# Shaping a minibinder for Anopheles peptidyl-tRNA hydrolase

Our target is peptidyl-tRNA hydrolase from Anopheles: MRAFRTLLAVLGRDDPLKMVLVVRTDLGLKKGKIASQCAHAAVMCCMRAATAGSDTHRLLDSWLAQGQPKIVLRVDGSEELHLLTQRATAAGVIAEIVRDAGRTQVASGTETVLGLGPERSEVIDTLVGNLKLL

We start from this 92-residue minibinder: NALKNMSREELEMYSLASRLVLIFKKGKAPKIADGLSTFSPSELREFYEEAREIFRVLLSRLGGSSERRLRNHVRDFRRLLGFITDYYRRNQ

Computed backbone of the complex, before any changes:
Amino acid sequence: MRAFRTLLAVLGRDDPLKMVLVVRTDLGLKKGKIASQCAHAAVMCCMRAATAGSDTHRLLDSWLAQGQPKIVLRVDGSEELHLLTQRATAAGVIAEIVRDAGRTQVASGTETVLGLGPERSEVIDTLVGNLKLL
Amino acid sequence: NALKNMSREELEMYSLASRLVLIFKKGKAPKIADGLSTFSPSELREFYEEAREIFRVLLSRLGGSSERRLRNHVRDFRRLLGFITDYYRRNQ
């Protein structure tokens, strides 16, 4: 797949970047919990991007320079969250699942938010283009 | 459903296909051609062979899917492969 990746890199070199935060709506989380779990996911994605290699670090730096654009989307449950994680990993996109510590509202280890990126918007849209905003 | 049974490597092929199909469907075939013009002959041949392999995998895994969305994706990639094939032949 090297030549295919090379072409897509050439076509996307100036593309805008974003991070996506995918929230489970089946848990009934209150707004404050959603906000804190999304923040946790964003930190996890950034930490991984900073340490995963020079290419991912370049994406992180570019995303920061673009103002750290973030979009919050929703899914109905954990099944879709896991499929998105598998697809993102296969696409070479950073994917981080936040698991709640069990302090409020949900049981310990409950998966609440999936963070994706930072990555080219075109790439992320192939993963989540069908999802609705939170 | 059919995506759940794909291997990590097959899901990568699906992702790469989706990215280029999106550009193609937006009417940006000239942009694709411009990108391909930067390839050496050996890179262009490698790209063509990879595109054919992706199509074989997509057809095998998704061609008979009960989900119209996935069947449409295979059809869309087939059209893209037609464009790639025409480009490859003209640049021999």

The site centres on the target's N-terminal helix, where Met1, Phe4, Leu7, Leu8 and Leu11 form a hydrophobic strip, and extends to patches around its Ala90 and Glu122. Every structure and outcome here comes from a computational prediction, and none is measured.

Each design modifies the best so far, our working design, and we keep its substitutions only if it does better.

## L3H/R19H/K31I/E50F

In the prediction, this variant seems to bind far less strongly than the starting design. It has no reliable pose. Binder Glu50 normally hydrogen-bonds to the backbone of target Met1 through Phe4, capping the helix. Phenylalanine cannot do that, but with four substitutions together we cannot assign blame.

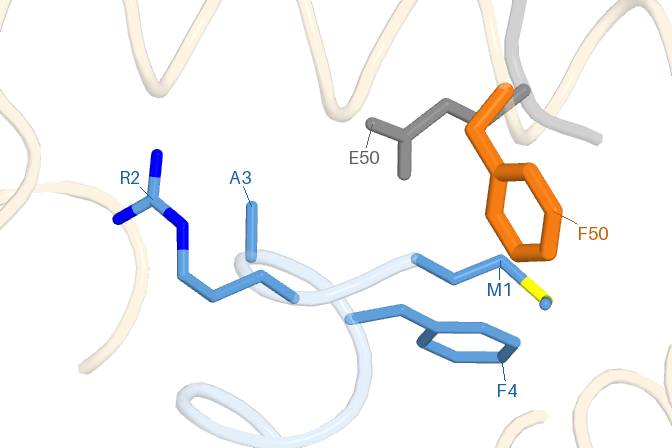
E50F beside target Met1 through Phe4, with the old side chain gray, the new one orange and target residues blue. These views use one predicted model apiece and draw its polar contacts as dashes; the text follows the consensus of the predictions, so the two can differ.

## L11Y/E53P

The predicted affinity, set against the working design, comes out behind. Binder Leu11 rests on target Ala90, whereas tyrosine finds no lasting partner. Proline gives up a faint contact with target Met1 and may also strain the binder's third helix.

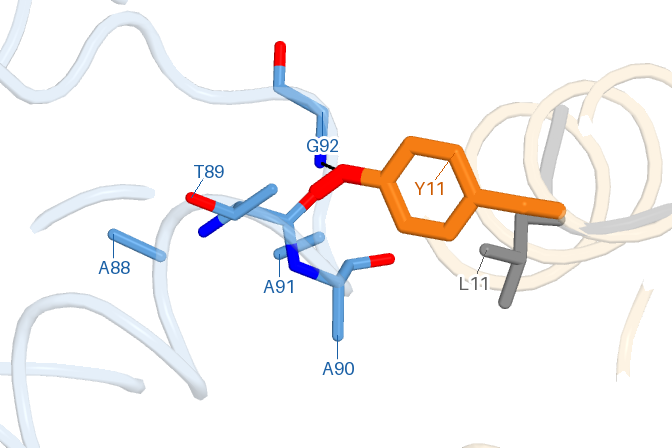
L11Y near target Ala90 and Ala91, with the old binder laid onto the new pose.

## L16E/E50Y

This variant is expected to lose affinity. Binder Leu16 sits among target Met1, Phe4, Arg5 and Leu8, mostly greasy surroundings where a charge is probably costly. The helix cap goes too, and we have no dependable pose to inspect.

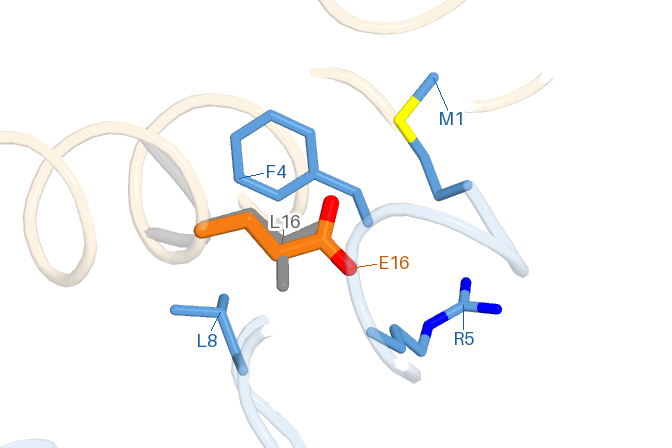
L16E laid onto the earlier pose, among target Met1, Phe4, Arg5 and Leu8.

## E12Q/E50D

As modelled, this variant seems to bind about as strongly as the working design, which we keep. Binder Gln12 trades a salt bridge with target Arg5 for contact with Ala90, while the shorter Asp50 preserves most of the cap. That salt bridge looks dispensable.

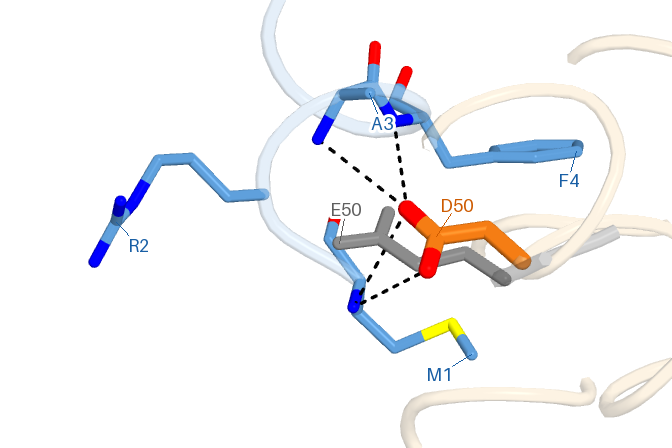
E50D beside target Met1 through Phe4.

## R8L/K31V

Computed affinity comes out even, so neither substitution stays. Binder position 8 leaves target Ala90, and Val31 loses lysine's hydrogen bond to the backbone of target Leu11. A new salt bridge from binder Lys26 to target Glu122 may compensate.

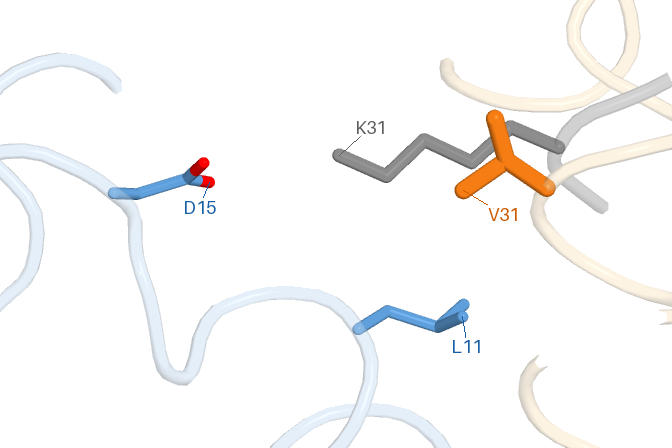
K31V near target Leu11 and Asp15.

## E12F/E53Y

This variant is predicted to keep the same affinity, and the working design stands. Both rings lie against target Met1, and binder Phe12 touches target Arg5 without the former salt bridge. Extra aromatic packing here apparently brings no net benefit.

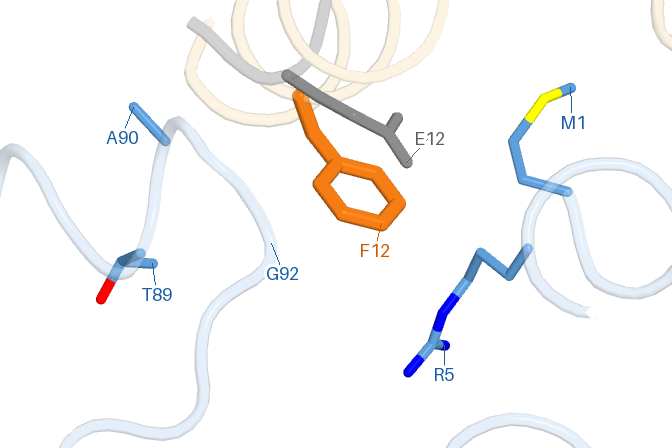
E12F with target Met1, Arg5 and Ala90.

## Y14E/L20K/E46Q/F47M

Modelled binding seems far weaker here, and no trustworthy pose emerges. In the working design, binder Leu20 and Phe47 both cover target Phe4 and Leu7. Burying lysine there is a plausible cause, although Gln46 also cannot keep the salt bridge to target Arg2.

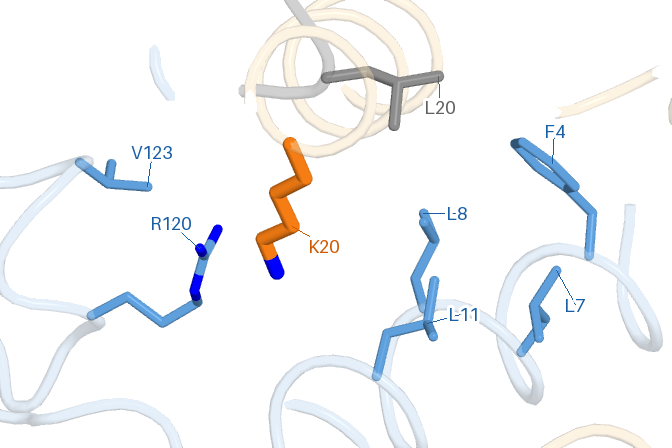
L20K among target Phe4, Leu7 and Leu8.

## I23R/E50Y

Predicted affinity comes out ahead, and this becomes our working design. Binder Ile23 simply touches target Leu11. Arginine keeps that contact, hydrogen-bonds to the same residue's backbone, and forms salt bridges with target Asp15 and Glu122. Binder Tyr50 exchanges the cap for packing against target Met1 and Phe4. The arginine's reach and charge offer the likelier explanation, though the pair is not separated.

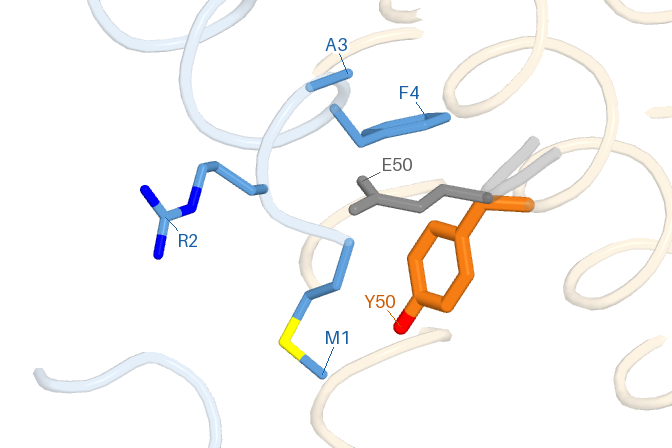
E50Y beside target Met1 through Phe4.

## R19K/I32K

We expect this variant to lose much of its affinity. Binder Arg19 lies across target Leu8, Val123 and Thr126, while Ile32 grazes target Leu7 and Leu11. Lysine at 32 may disturb hydrophobic packing, but the pose is too uncertain to tell.

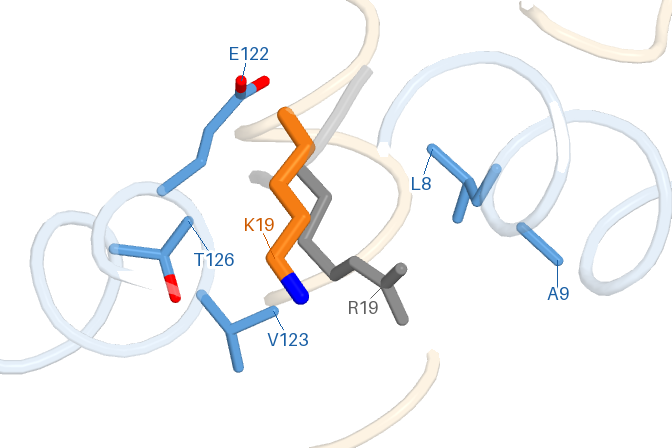
R19K laid onto the earlier pose, near target Leu8, Val123 and Thr126.

## Y14D/R69Y

It seems from the prediction that this variant binds far less strongly. Beforehand, binder Tyr14 only brushes target Arg87, and Arg69 touches target Asn130; afterwards there is no reliable pose. These modest contacts do not explain so large a loss.

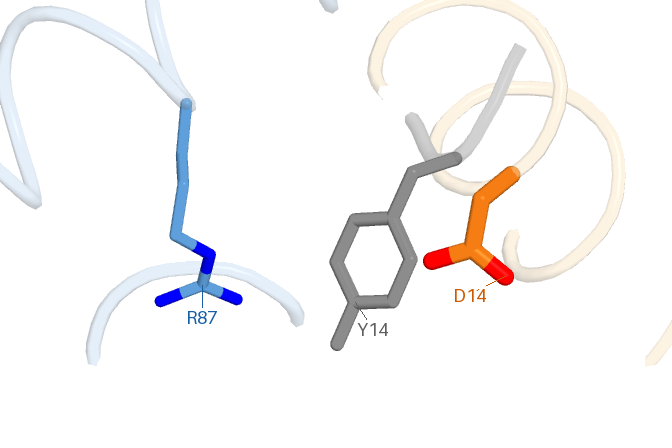
Y14D near target Arg87.

## R19Q/L22R

Modelled affinity falls behind the working design's. Binder Arg22 adds a salt bridge to target Glu122, while Gln19 keeps target Leu8 and hydrogen-bonds to Arg120 but leaves Val123 and Thr126. The new polar contacts may not repay the lost packing.

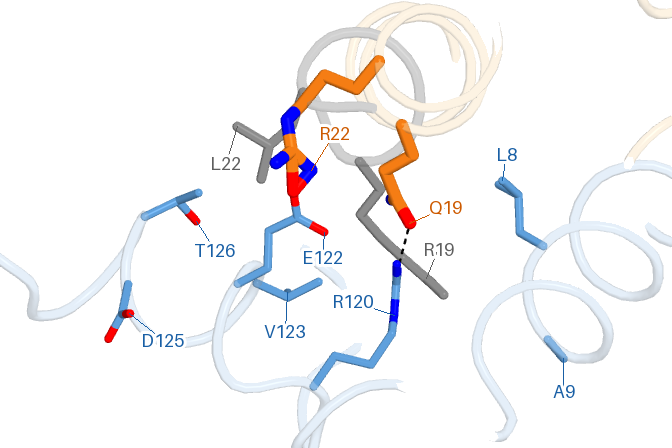
R19Q/L22R with target Leu8, Arg120, Glu122 and Val123.

## L22P/I54G

This variant is predicted to suffer a large loss of affinity, and it cannot be placed with confidence. The substitutions remove binder side chains that touch target Glu122 and Phe4. Proline and glycine also both disfavor helices, so the fold itself may suffer.

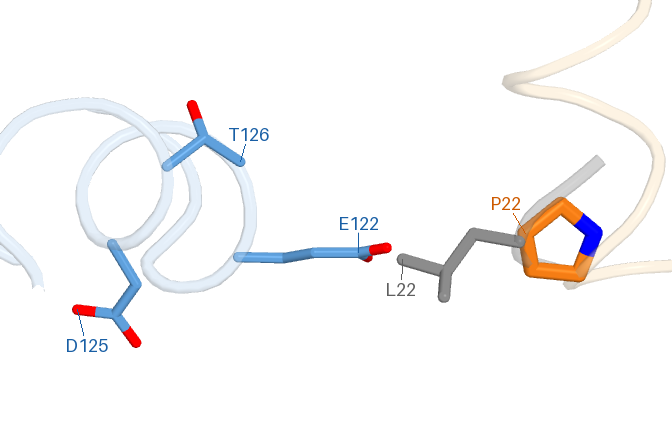
L22P near target Glu122, Asp125 and Thr126.

## K4A/S15A/K28Q/Y50E

By computation, this variant seems to bind more strongly, and we carry all four substitutions forward. Binder Glu50 restores the cap, now alongside Arg23; a carboxylate suits the free backbone amides at a helix's start. Ala15 keeps serine's contact with target Ala91 and may steady the binder's helix. Ala4 gives up a salt bridge to target Glu79, and Gln28 skims target Glu122. No single substitution can claim the gain.

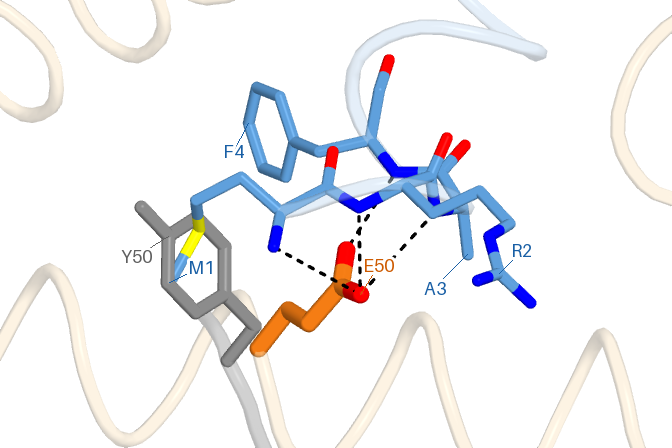
Y50E beside target Met1 through Phe4.

## A17T/A51F/I54A/E67D

Against the new working design, predicted affinity comes out behind. Binder Thr17 and Phe51 now press on target Phe4, but Ala54 loses isoleucine's hold on target Met1 and Phe4. Position 67 stays out of contact. Added bulk nearby apparently cannot replace the isoleucine.

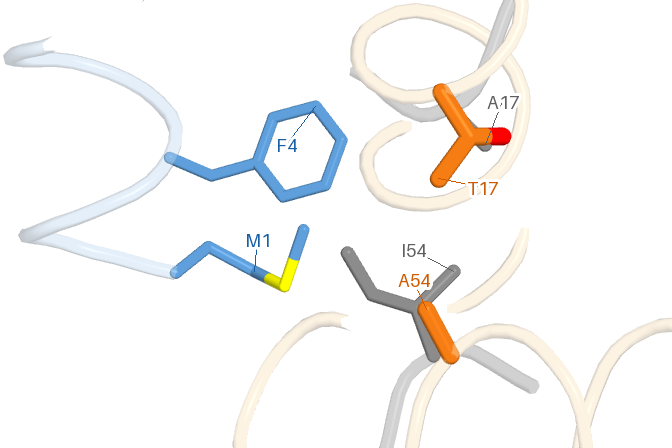
I54A and A17T with target Met1 and Phe4.

## A17S/I54G

This variant is expected to lose a great deal of affinity. Binder Ser17, like alanine, scarcely reaches target Phe4, while Gly54 abandons both it and Met1. Binder Glu50 also loses its hydrogen bond to target Met1. Again, suspicion falls on shrinking position 54.

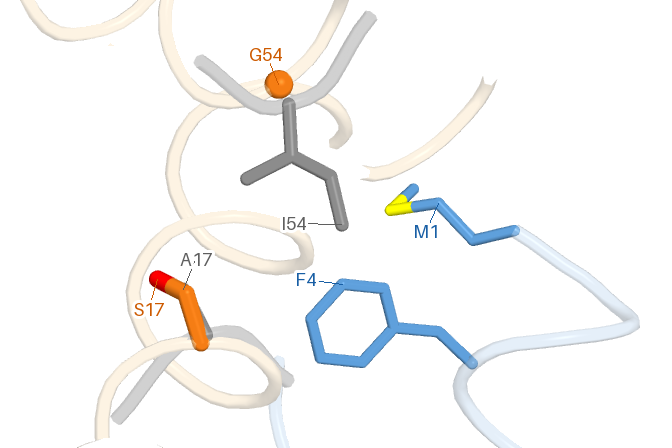
I54G and A17S with target Met1 and Phe4.

## I32V/R69M

Predicted binding seems far weaker than the working design's. Binder Val32 keeps light contact with target Leu7 and Leu11, and Met69 removes a positive charge near target Arg87, so local contacts do not explain the drop. Elsewhere, packing against target Leu83, Ala90 and Thr126 is lost, suggesting a shifted pose.

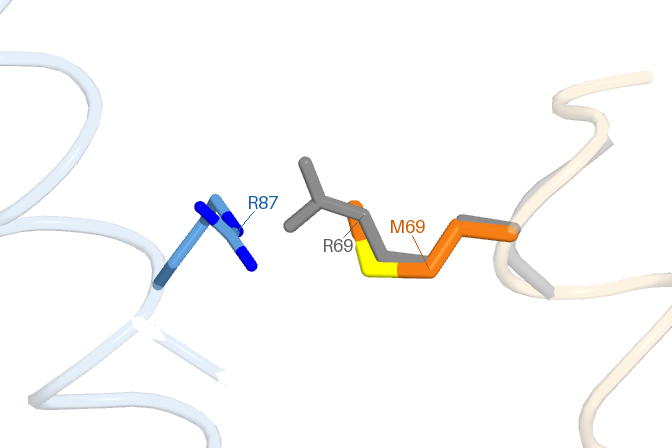
R69M near target Arg87, with the old binder laid onto the new pose.

## M13L/R19Q

Computed affinity comes out ahead, and both substitutions join the working design. Binder Leu13 retains contact with target Met1. Gln19 still lies on target Leu8 and Val123, but no longer brings a positive charge near target Arg120, which may relieve repulsion. Recall that R19Q fares worse when paired with L22R; that points toward Arg22, although the backgrounds differ.

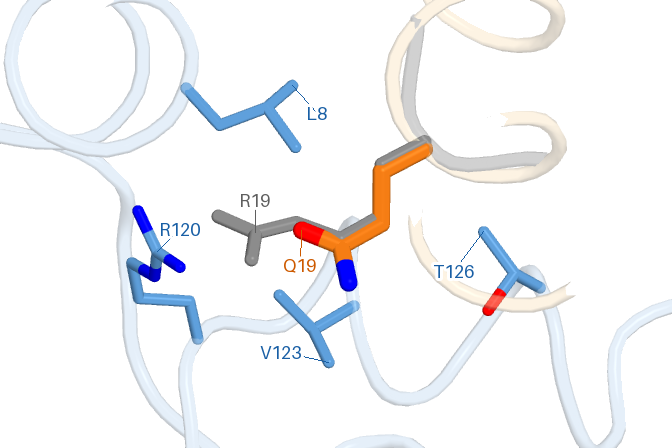
R19Q among target Leu8, Arg120, Val123 and Thr126.

## R8Q/L22R

The prediction is that this variant will lose affinity heavily. Binder Leu22 lies against target Glu122, Asp125 and Thr126, whereas arginine ends up near the like-charged target Arg120, and binder Arg23 loses its bridge to Glu122. Gln8 gives up only faint contacts, so Arg22 is the likelier cause.

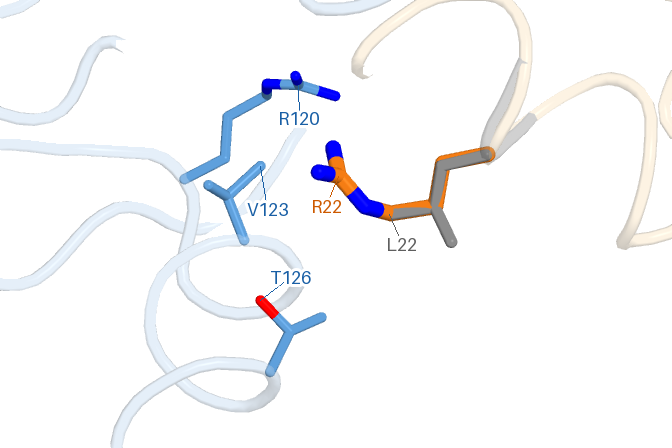
L22R near target Arg120, Val123 and Thr126, with the old binder laid onto the new pose.

## R8Q/Q19P/R23I/R69S

In the model, this variant seems to bind far less strongly. Binder Ile23 still touches target Leu11 but forfeits arginine's hydrogen bond and salt bridges. Pro19 hardly reaches target Leu8 and may kink the binder's first helix. Positions 8 and 69 lose only glancing contacts, though we cannot rule them out.

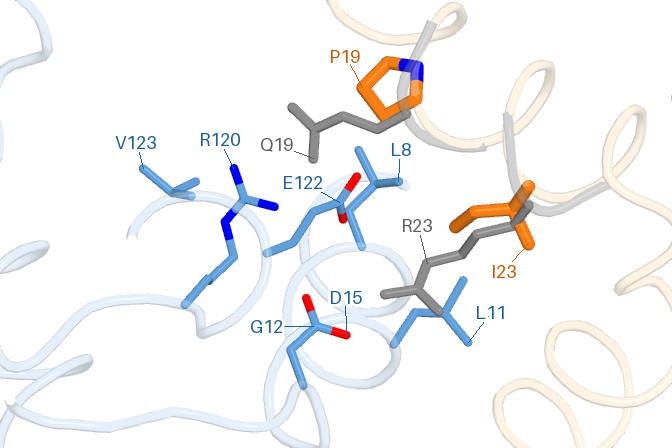
R23I and Q19P with target Leu8, Leu11, Asp15 and Glu122.

## What this target wants

The best design overall comes from the M13L/R19Q step: NALANMSREELELYALASQLVLRFKKGQAPKIADGLSTFSPSELREFYEEAREIFRVLLSRLGGSSERRLRNHVRDFRRLLGFITDYYRRNQ

It carries K4A/M13L/S15A/R19Q/I23R/K28Q, with position 50 back at glutamate. Its interface is confidently modelled, and its predicted binding is far better than at the start.

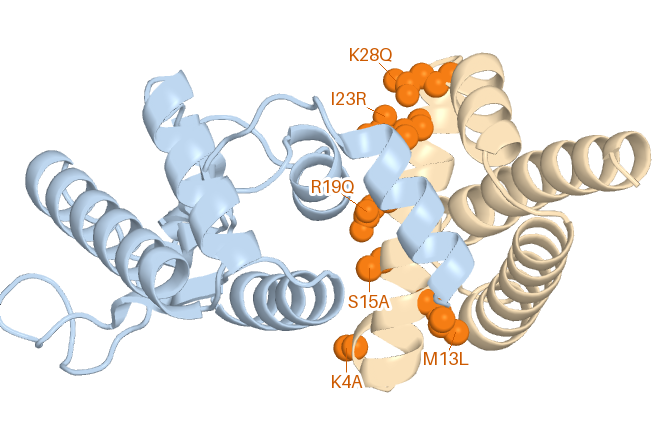
The final complex, with the target pale blue, the binder pale orange and side chains that differ from the start as orange spheres.

The predictions favor a hydrophobic cradle for the target's N-terminal helix, built from binder Leu16, Leu20, Leu36, Phe39, Phe47 and Ile54. They favor a polar anchor at each end: an acidic residue at binder position 50 to cap that helix, and arginine at 23 to reach target Asp15, Glu122 and the Leu11 backbone. Alongside, they prefer neutral glutamine at binder position 19 and leucine at 22.

Because the substitutions come in groups, the warnings are inferences. The predictions disfavor charge at binder positions 16 and 20, arginine at 22, a small residue at 54, and proline or glycine within the helices. They also suggest leaving binder Tyr14, Ile32 and Arg69 alone: their contacts are sparse, yet every design that changes them fares far worse.